# A nanobody against a deazaflavin-dependent oxidoreductase, one swap at a time

The target is a nitroreductase family deazaflavin-dependent oxidoreductase from Actinomycetes, possibly a single domain of a longer protein. Enzymes of this family typically work with a deazaflavin cofactor.

Target sequence: MPTVPSDEEFRTYNEGVIREFRANRGTVSRPPFPILLLTTTGARTGRRATVPLGFGVDDEGRVFVVASKAGSPTHPAWFHNLRADPVVTVELGAGSYRARAVVTTGEERDRLYRLVSDGTSAYEQNTDRKFPVIVLEGVPAPA

The binder is a nanobody, a single antibody domain that reaches its target mainly through three loops, CDR1, CDR2 and CDR3. Residues are numbered sequentially along each chain, not by an antibody scheme.

Starting nanobody: QVQLVESGGGLVQPGRSLRLSCAASGYDEEIFFMAWYRQAPGKQRELVASIVLDVITKYADSVKGRFTISRDNGKNTVYLQMNSLKPEDTAVYYCNVFRNSYWGQGTQVTVSS

Predicted starting complex, target first:
């Protein structure tokens, strides 16, 4: 039977994606869709952790991510991290920005989620399961 | 303190083009969100176009295909190329950075026969 990739295998894959992203001004060959890099601060450890994520953009140009984590028994570490410290770093294209992560709720969450769900995949996710949707709104550097 | 200087407005005939520029100063890092808004007399200010870094662009439906937002890599200058101008495009155009946080004083665009 196929086994779930180990944490080391998953980390190695992400490290490769991150390296490609930075070398190619934000373009990667895998996954085959646009991504950003999100860097959060570990809630318990204080260490910074960077992950590649797919993202959406709303009609006002706000960048957001969805914590869907298929197959995971728990929330991803980056979600816990941004709840503890919502000031994060986002790399997008060849640039980066400091952002405040805002976990959306209610009608706003639902609206943003619909922007990234395919019409066909929306049916699969209408079953009371609500993935967190997090807006990554840029903030100026402190003076 | 971020300061914004707009330029490029004017009076033009329908069908012509203008290019607006907005230079941001007083900020050392790359500005992640830059945008153009406009406000016609008696109307609310509306988003015309926005750009996140140099990657993600959005446009109002009324200007799609005619206007192009762009920026120089590594500079905090944003441009709006306005082609095929119509009288309905007449407005004061405002530069905005950091999503409603800093605004320019505006530049008048008038499209008239």
């Amino acid at each position: 039977m196929p086994t779930v990739p180990s944490d080391e295998e998953f980390r190695t894959y992400n490290e490769g994606v991150i390296r490609e992203f930075r070398a190619n001004r934000g373009t990667v060959s895998r996954p085959p869709f646009p991504i950003l890099l999100l860097t959060t601060t570990g809630a318990r450890t204080g260490r910074r952790a960077t992950v590649p994520l797919g993202f959406g953009v709303d009609d006002e140009g706000r960048v957001f991510v969805v914590a869907s984590k298929a197959g995971s028994p728990t929330h991803p570490a980056w979600f816990h991290n941004l709840r503890a410290d919502p000031v994060v770093t986002v790399e997008l294209g060849a640039g980066s920005y400091r952002a405040r992560a805002v976990v959306t709720t209610g009608e706003e969450r639902d609206r943003l989620y619909r922007l990234v769900s395919d019409g066909t995949s929306a049916y699969e996710q209408n079953t009371d399961r609500k993935f967190p949707v997090i807006v990554l709104e840029g903030v100026p550097a402190p003076a | 303190q971020v300061q914004l200087v707009e330029s490029g407005g004017g009076l033009v005939q329908p069908g012509r083009s203008l290019r607006l520029s907005c230079a941001a100063s007083g900020y050392d890092e790359e500005i992640f969100f830059m945008a153009w808004y406009r406000q016609a007399p008696g109307k609310q200010r509306e988003l015309v176009a926005s750009i996140v870094l140099d990657v993600i662009t959005k446009y109002a439906d009324s200007v799609k295909g005619r206007f192009t937002i762009s920026r120089d890599n590594g500079k905090n200058t944003v441009y709006l190329q306005m082609n095929s101008l119509k009288p309905e495009d007449t407005a004061v155009y405002y530069c905005n950075v950091f999503r409603n946080s800093y605004w320019g004083q505006g530049t008048q665009v008038t499209v008239s026969s």

Every structure and outcome below was computed by models; nothing here has been tested at the bench.

The modelled site is mostly strand, edged by loops. Target residues Val57 and Leu92 offer a greasy surface to CDR2. Target Arg98 and Glu137 supply opposite charges, met in the starting model by binder Glu29 and Arg99. Near the end of the target chain, Val139, Pro140 and Ala141 form a mostly nonpolar stretch facing binder Tyr27 and Phe98.

Each round tried one or two swaps on the working design. A swap was kept only if the result was predicted to be better; otherwise the working design stayed as it was.

## 1. p.Ile56Val with p.Phe98Pro

This round paired p.Ile56Val in CDR2 with p.Phe98Pro in CDR3, and the pair was inferior by the score. In the working design, binder Ile56 sat against target Val57 and Leu92, while binder Phe98 covered target Val139 and Pro140. The variant's own placement was too uncertain to read new contacts from. Both swaps trim nonpolar surface, which may be why predicted binding suffered, but the two effects can't be separated. Neither was kept.

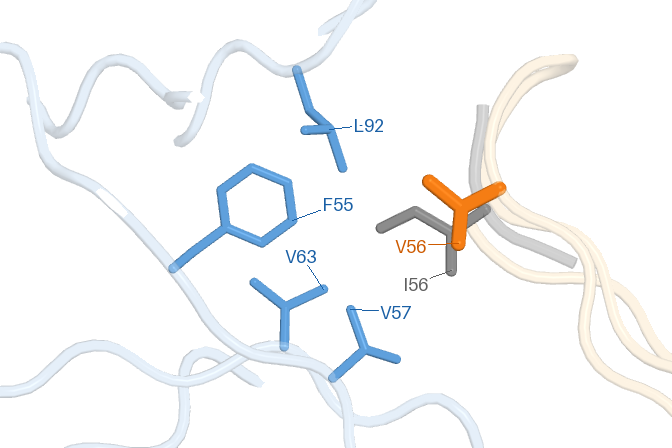
Close-up of p.Ile56Val, laid onto the earlier design's pose, with the old side chain in gray, the new one in orange and target residues Phe55, Val57, Val63 and Leu92 in blue. Each close-up shows one of several predicted models, with close polar atoms joined by dashes; a bond that most other predictions lack is treated as absent in the text.

## 2. p.Ile56Met

Here p.Ile56Met was tried alone, and its predicted binding was weaker. Binder Ile56 had been nestled against target Val57 and Leu92. Methionine is also nonpolar and of similar size, so greasiness alone doesn't settle the matter. Its longer, more flexible chain may be harder to hold in place, though the model gave no reliable position to check that against. Ile56 stayed.

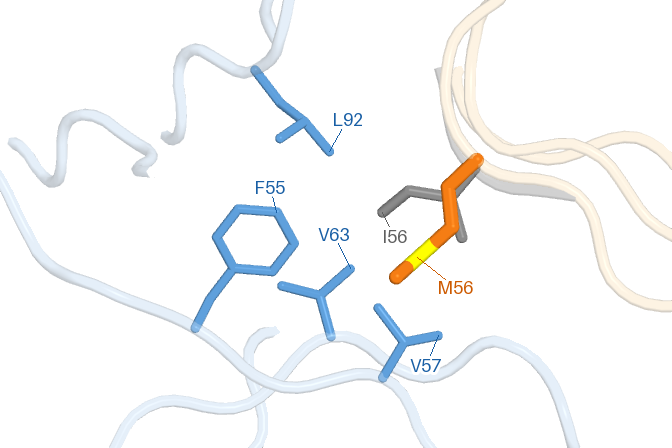
Close-up of p.Ile56Met, laid onto the earlier design's pose, near target residues Phe55, Val57, Val63 and Leu92.

## 3. p.Phe33Tyr with p.Asp54Ile

Two swaps came together, p.Phe33Tyr in CDR1 and p.Asp54Ile in CDR2, and the combination underperformed in silico. Neither position had been doing much at the interface: binder Phe33 only grazed target Glu60, and binder Asp54 had no lasting contact with the target. With the variant's pose unclear as well, the contacts don't explain the loss or say which swap caused it. Both were dropped.

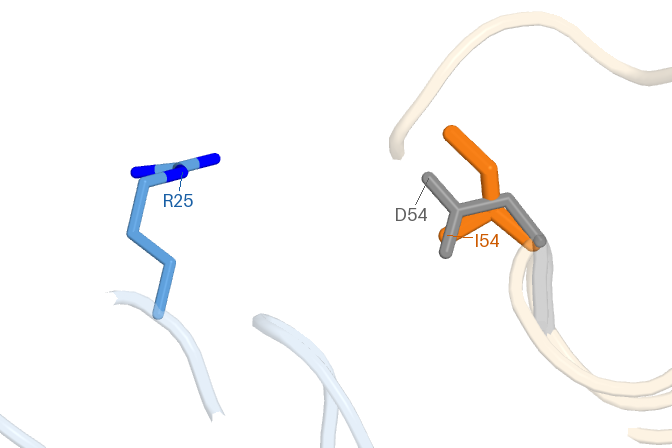
Close-up of p.Asp54Ile, with target residue Arg25 drawn.

## 4. p.Phe32Ile

The single swap p.Phe32Ile, in CDR1, was predicted to impair binding. Binder Phe32 had lain across target Tyr97, Glu137 and Gly138, a central spot in the site. Isoleucine is still nonpolar but is smaller and has no aromatic ring, so it probably covers less of that surface. The variant's position was not predicted with confidence, which leaves this as an inference. The working design kept Phe32.

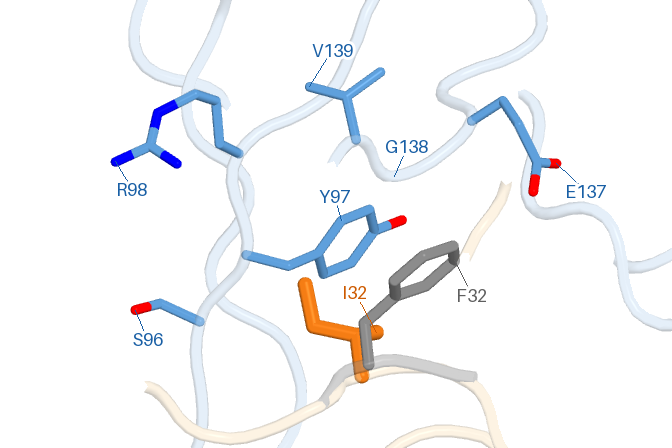
Close-up of p.Phe32Ile, laid onto the earlier design's pose, near target residues Ser96, Tyr97, Arg98, Glu137, Gly138 and Val139.

## 5. p.Phe98Trp

In CDR3, p.Phe98Trp was computed to be unfavorable. Binder Phe98 had been resting on target Val139 and Pro140. Tryptophan keeps the aromatic character and adds bulk, so a shortage of nonpolar surface is an unlikely culprit; the larger side chain may simply not fit as well there. No dependable contacts were modelled for it, and Phe98 remained in the working design.

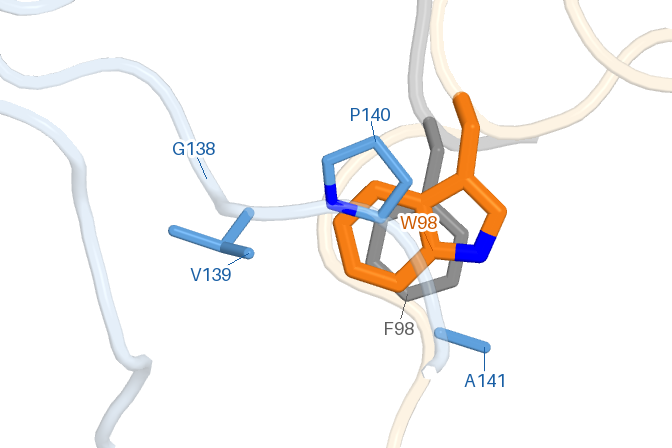
Close-up of p.Phe98Trp near target residues Gly138, Val139, Pro140 and Ala141.

## 6. p.Ser50Asp with p.Ile56Thr

Both swaps in this round fell in CDR2, p.Ser50Asp and p.Ile56Thr, and together they were inferior by the score. Binder Ser50 had made only a marginal contact with target Glu60, whereas binder Ile56 had been set against target Val57 and Leu92. An acid near Glu60 could be repelled, and threonine is smaller and more polar than isoleucine, so either change might have hurt. The uncertain pose can't divide the blame. The working design was unchanged.

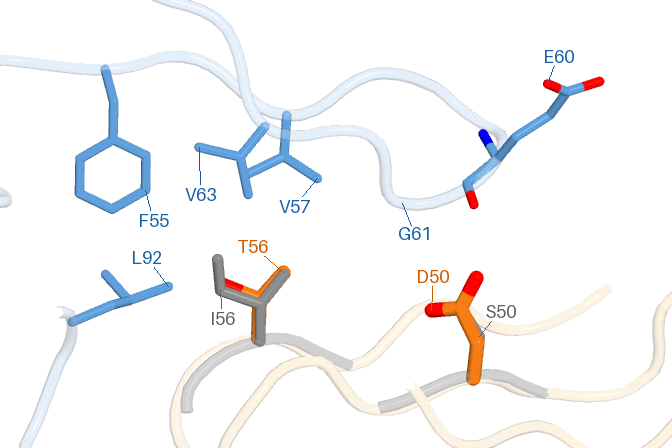
Close-up of p.Ile56Thr and p.Ser50Asp, laid onto the earlier design's pose, with target residues Phe55, Val57, Glu60, Gly61, Val63 and Leu92.

## 7. p.Tyr27Phe with p.Val52Ile

p.Tyr27Phe in CDR1 was joined by p.Val52Ile in CDR2, and predicted binding came out weaker. Binder Tyr27 had leaned on target Pro140 and hydrogen-bonded to the backbone of target Ala141; binder Val52 had touched target Gly61 and Leu92 only lightly. Phenylalanine can't make that side-chain hydrogen bond, while isoleucine adds bulk beside Gly61. The model placed neither new side chain reliably, so the cause stays open. Both swaps were discarded.

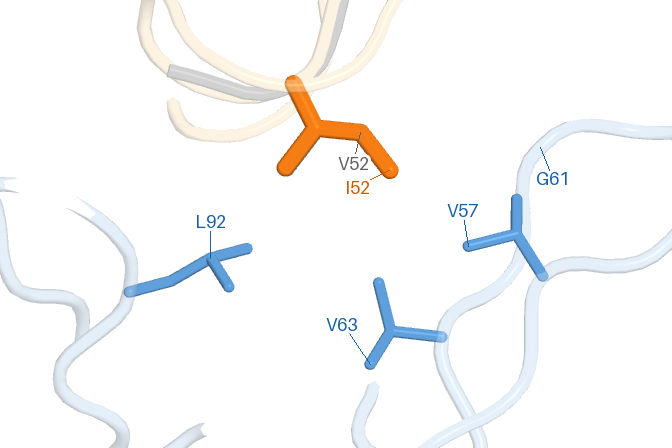
Close-up of p.Val52Ile near target residues Val57, Gly61, Val63 and Leu92.

## 8. p.Ile56Trp

Position 56 came up again, this time as p.Ile56Trp, and the variant was far superior by the score. It became the new working design. Where binder Ile56 had reached target Val57 and Leu92, Trp56 was modelled against target Val57, Asp59, Glu60 and Gly61, with a hydrogen bond to the backbone of target Asp58. Its large aromatic side chain probably helps by covering more of the target. Neighbors shifted too: binder Phe32 gained target Val63, while binder Lys58 lost its contact with target Val57.

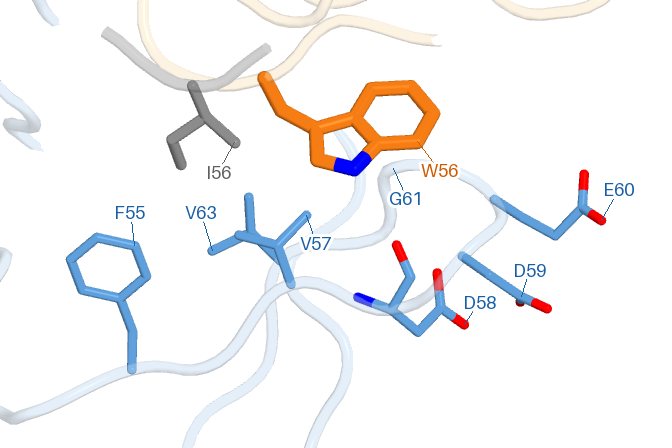
Close-up of p.Ile56Trp near target residues Phe55, Val57, Asp58, Asp59, Glu60, Gly61 and Val63.

## 9. p.Tyr27Trp with p.Glu29Asp

Now CDR1 changed at two places, p.Tyr27Trp and p.Glu29Asp, and the pair outperformed the working design in silico. Both were carried forward. On paper the contacts thinned: binder Trp27 kept target Pro140 but lost the hydrogen bond to the backbone of target Ala141, and the salt bridge from binder Glu29 to target Arg98 became a slight contact from Asp29. The listed contacts therefore don't account for the gain, and the two swaps were never tested apart.

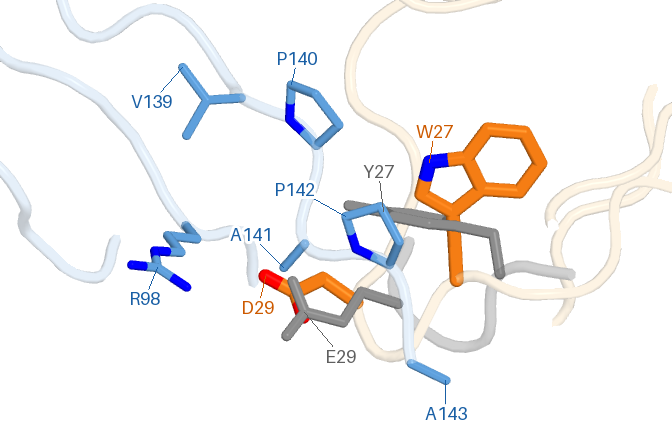
Close-up of p.Tyr27Trp and p.Glu29Asp near target residues Arg98, Val139, Pro140, Ala141, Pro142 and Ala143.

## 10. p.Val52Ile with p.Tyr102Asn

p.Val52Ile returned, now alongside p.Tyr102Asn in CDR3, and the double variant was far inferior by the score. In the working design, binder Val52 rested on target Gly61 and binder Tyr102 on target Pro140. Asparagine is smaller, polar and lacks the aromatic ring, so it is a poor substitute beside a proline; the extra bulk at position 52 could also have contributed. With no trustworthy pose, the shares can't be told apart. Neither swap was kept.

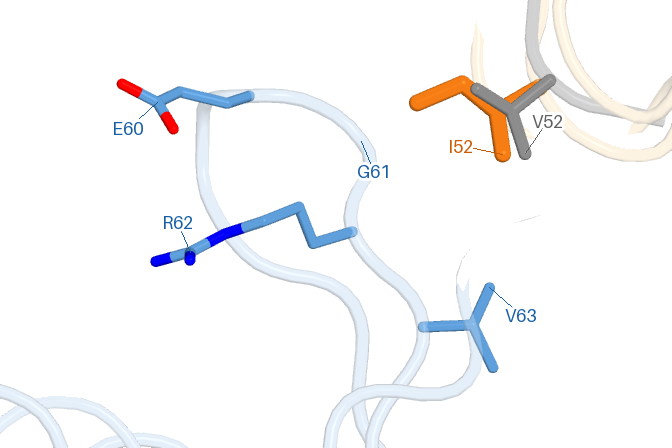
Close-up of p.Val52Ile, laid onto the earlier design's pose, near target residues Glu60, Gly61, Arg62 and Val63.

## 11. p.Phe32Arg with p.Val52Leu

The next pair was p.Phe32Arg in CDR1 and p.Val52Leu in CDR2, computed to be strongly unfavorable. Binder Phe32 had by now been spread over target Val63, Tyr97, Glu137 and Gly138, with binder Val52 against target Gly61. Arginine could in principle attract Glu137, but it gives up the aromatic, nonpolar surface that suited the rest of this patch. That may explain part of the drop; the leucine may explain some too. The working design stood.

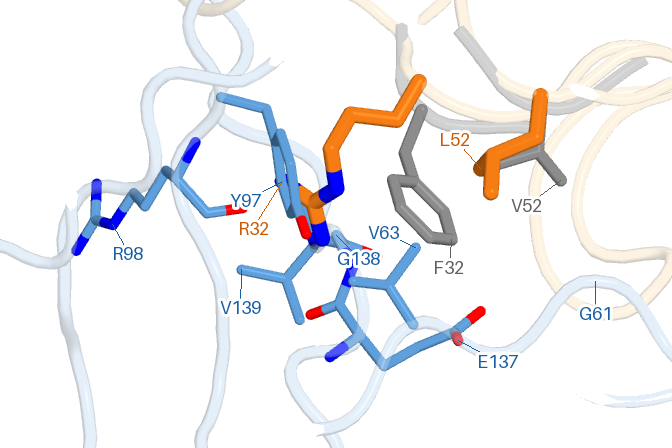
Close-up of p.Phe32Arg and p.Val52Leu, laid onto the earlier design's pose, near target residues Gly61, Val63, Tyr97, Arg98, Glu137, Gly138 and Val139.

## 12. p.Asp28Ser with p.Phe32Ile

In CDR1, p.Asp28Ser accompanied a second try of p.Phe32Ile, and together they were predicted to impair binding severely. This time the pose was readable. Binder Ser28 kept the contact with target Ala143 and added hydrogen bonds to the backbone of target Ala141. Binder Ile32 held on to target Tyr97 but lost Val63, Glu137 and Gly138, as might be expected of a smaller side chain. That loss is a plausible reason, though the pairing prevents a firm verdict. Both swaps were left out.

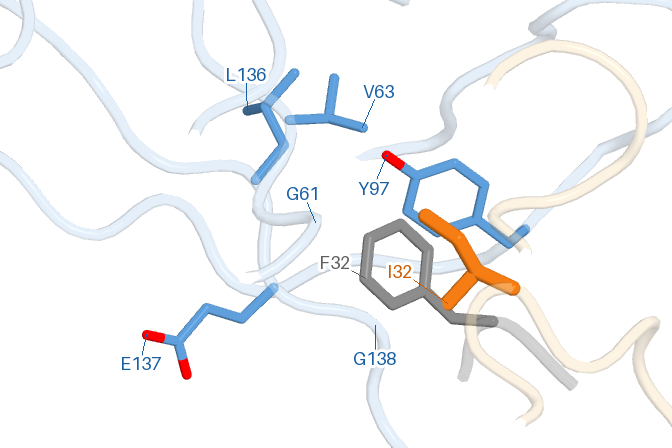
Close-up of p.Phe32Ile near target residues Gly61, Val63, Tyr97, Leu136, Glu137 and Gly138.

## 13. p.Trp56Ser

A lone swap in CDR2, p.Trp56Ser, made predicted binding much weaker. Binder Trp56 had covered target Val57, Glu60 and Gly61 and hydrogen-bonded to the backbone of target Asp58. Serine was left with only faint contacts to Val57, Asp58 and Gly61. The likely reason is size: so small a side chain can't replace the surface that tryptophan covered. Trp56 was retained.

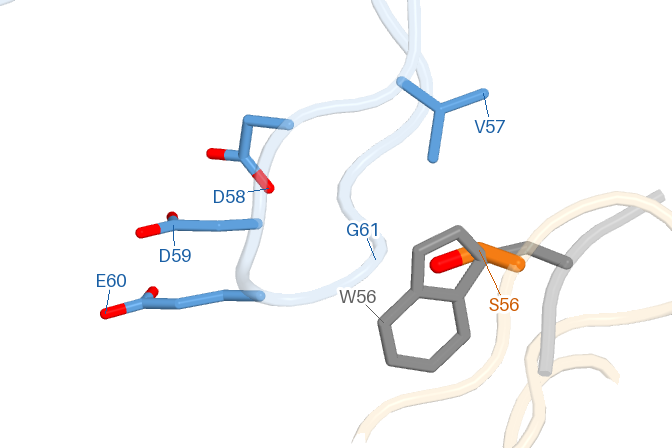
Close-up of p.Trp56Ser near target residues Val57, Asp58, Asp59, Glu60 and Gly61.

## 14. p.Val52Tyr

With p.Val52Tyr tested by itself, the result was far inferior by the score. Binder Val52 had been sitting against target Gly61. Tyrosine is much larger, and crowding is the likeliest explanation, although the model offered no firm pose to confirm it. Unlike the earlier swaps at this position, this one had no partner to share the blame. Val52 stayed in the working design.

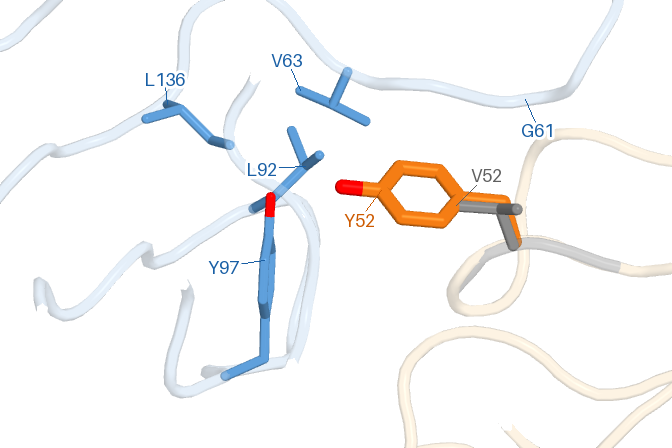
Close-up of p.Val52Tyr, laid onto the earlier design's pose, near target residues Gly61, Val63, Leu92, Tyr97 and Leu136.

## 15. p.Leu53Thr

p.Leu53Thr, again in CDR2, was predicted to improve binding and joined the working design. Binder Thr53 kept the same partners as Leu53, target Leu92 and Tyr97. The differences lay next door: binder Asp54 now met target Gly93 and hydrogen-bonded to the backbone of target Ala94, and binder Glu30 settled against target Tyr97. Binder Trp56 lost its hydrogen bond to the backbone of target Asp58. The smaller threonine may have given its neighbors room to make these contacts.

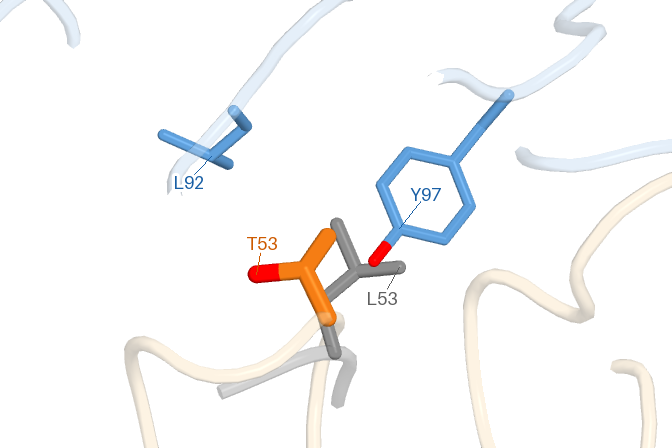
Close-up of p.Leu53Thr near target residues Leu92 and Tyr97.

## 16. p.Lys58Pro

At the end of CDR2, p.Lys58Pro was computed to be highly unfavorable. Binder Lys58 had been making a hydrogen bond to the backbone of target Asp59. Proline's short, nonpolar ring can't supply a side-chain hydrogen bond, and its rigidity may also disturb the loop. No confident placement was available to weigh one effect against the other. Lys58 was kept.

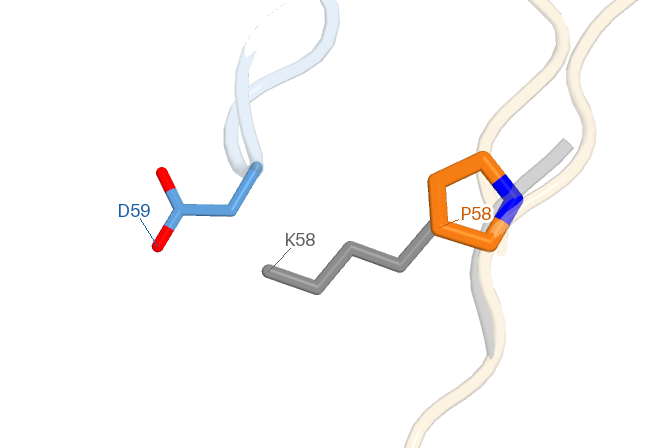
Close-up of p.Lys58Pro, laid onto the earlier design's pose, with target residue Asp59.

## 17. p.Ile31Ser

p.Ile31Ser, in CDR1, underperformed in silico by a wide margin. Binder Ile31 had only brushed target Tyr97, and so did Ser31. The model even showed new hydrogen bonds from binder Asp29 to the backbones of target Arg98 and Ala141, and from binder Glu30 to target Tyr97, against one lost contact between binder Arg99 and target Glu137. These contacts don't explain so large a drop. The swap was rejected.

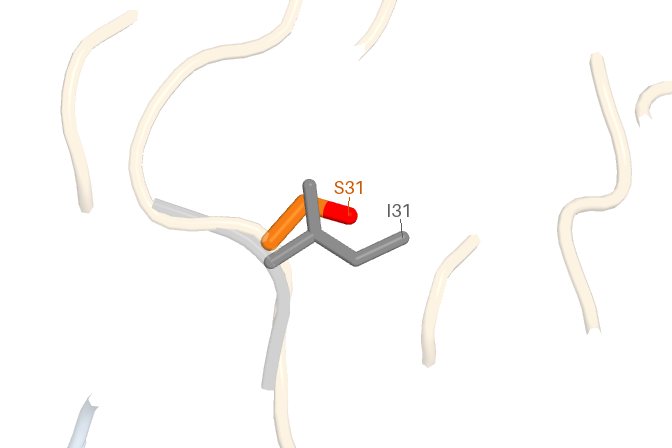
Close-up of p.Ile31Ser, where no target residue lies close enough to be drawn.

## The final design

The best design overall was the one reached with p.Leu53Thr. It carries four changes from the start, p.Tyr27Trp, p.Glu29Asp, p.Leu53Thr and p.Ile56Trp, and its predicted binding is far stronger than the starting design's.

Final nanobody: QVQLVESGGGLVQPGRSLRLSCAASGWDDEIFFMAWYRQAPGKQRELVASIVTDVWTKYADSVKGRFTISRDNGKNTVYLQMNSLKPEDTAVYYCNVFRNSYWGQGTQVTVSS

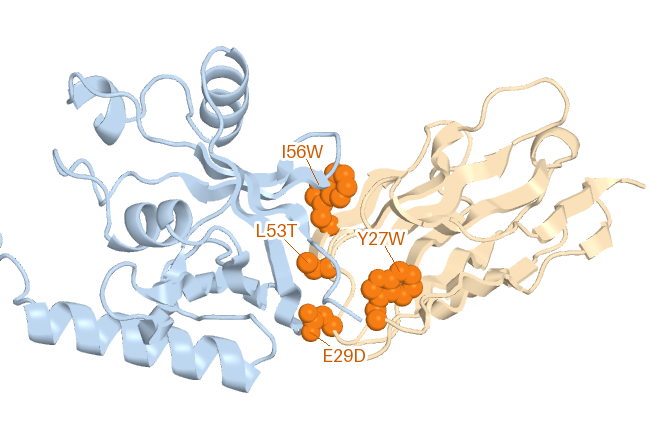
The whole final complex, with the target in pale blue, the binder in pale orange and the side chains that differ from the start as orange spheres.

## What this target wants from a binder

The predictions favor a broad aromatic side chain at binder position 56, over target Val57 and the Asp59 to Gly61 stretch. Tryptophan was far better than isoleucine there, and serine in its place was far worse. Phenylalanine suits position 32, where it covers target Val63, Val90, Tyr97 and Gly138; isoleucine alone was worse, and arginine failed in a pair.

Position 52, against target Gly61, favors a side chain no larger than valine. Tyrosine alone was far worse, and the paired isoleucine and leucine swaps agree without proving it. Position 53 favors the modest threonine over leucine, beside target Leu92 and Tyr97.

Near target Pro140, phenylalanine at position 98 beat tryptophan, and proline failed in a pair. Tryptophan at position 27 and tyrosine at 102 also meet that proline, but each was tested only alongside another swap.

Charge and hydrogen bonding complete the interface. In the final model, binder Asp29 forms a salt bridge with target Arg98, binder Arg99 forms one with target Glu137, and binder Asp54 and Lys58 hydrogen-bond to the backbones of target Ala94 and Asp59. Of these, only Lys58 was tested by a swap of its own, and proline there was far worse.

What to avoid, then, is shrinking the aromatics at 56 and 32, crowding position 52, and putting proline at 58. Ile31 is also best left alone, though the contacts don't show why.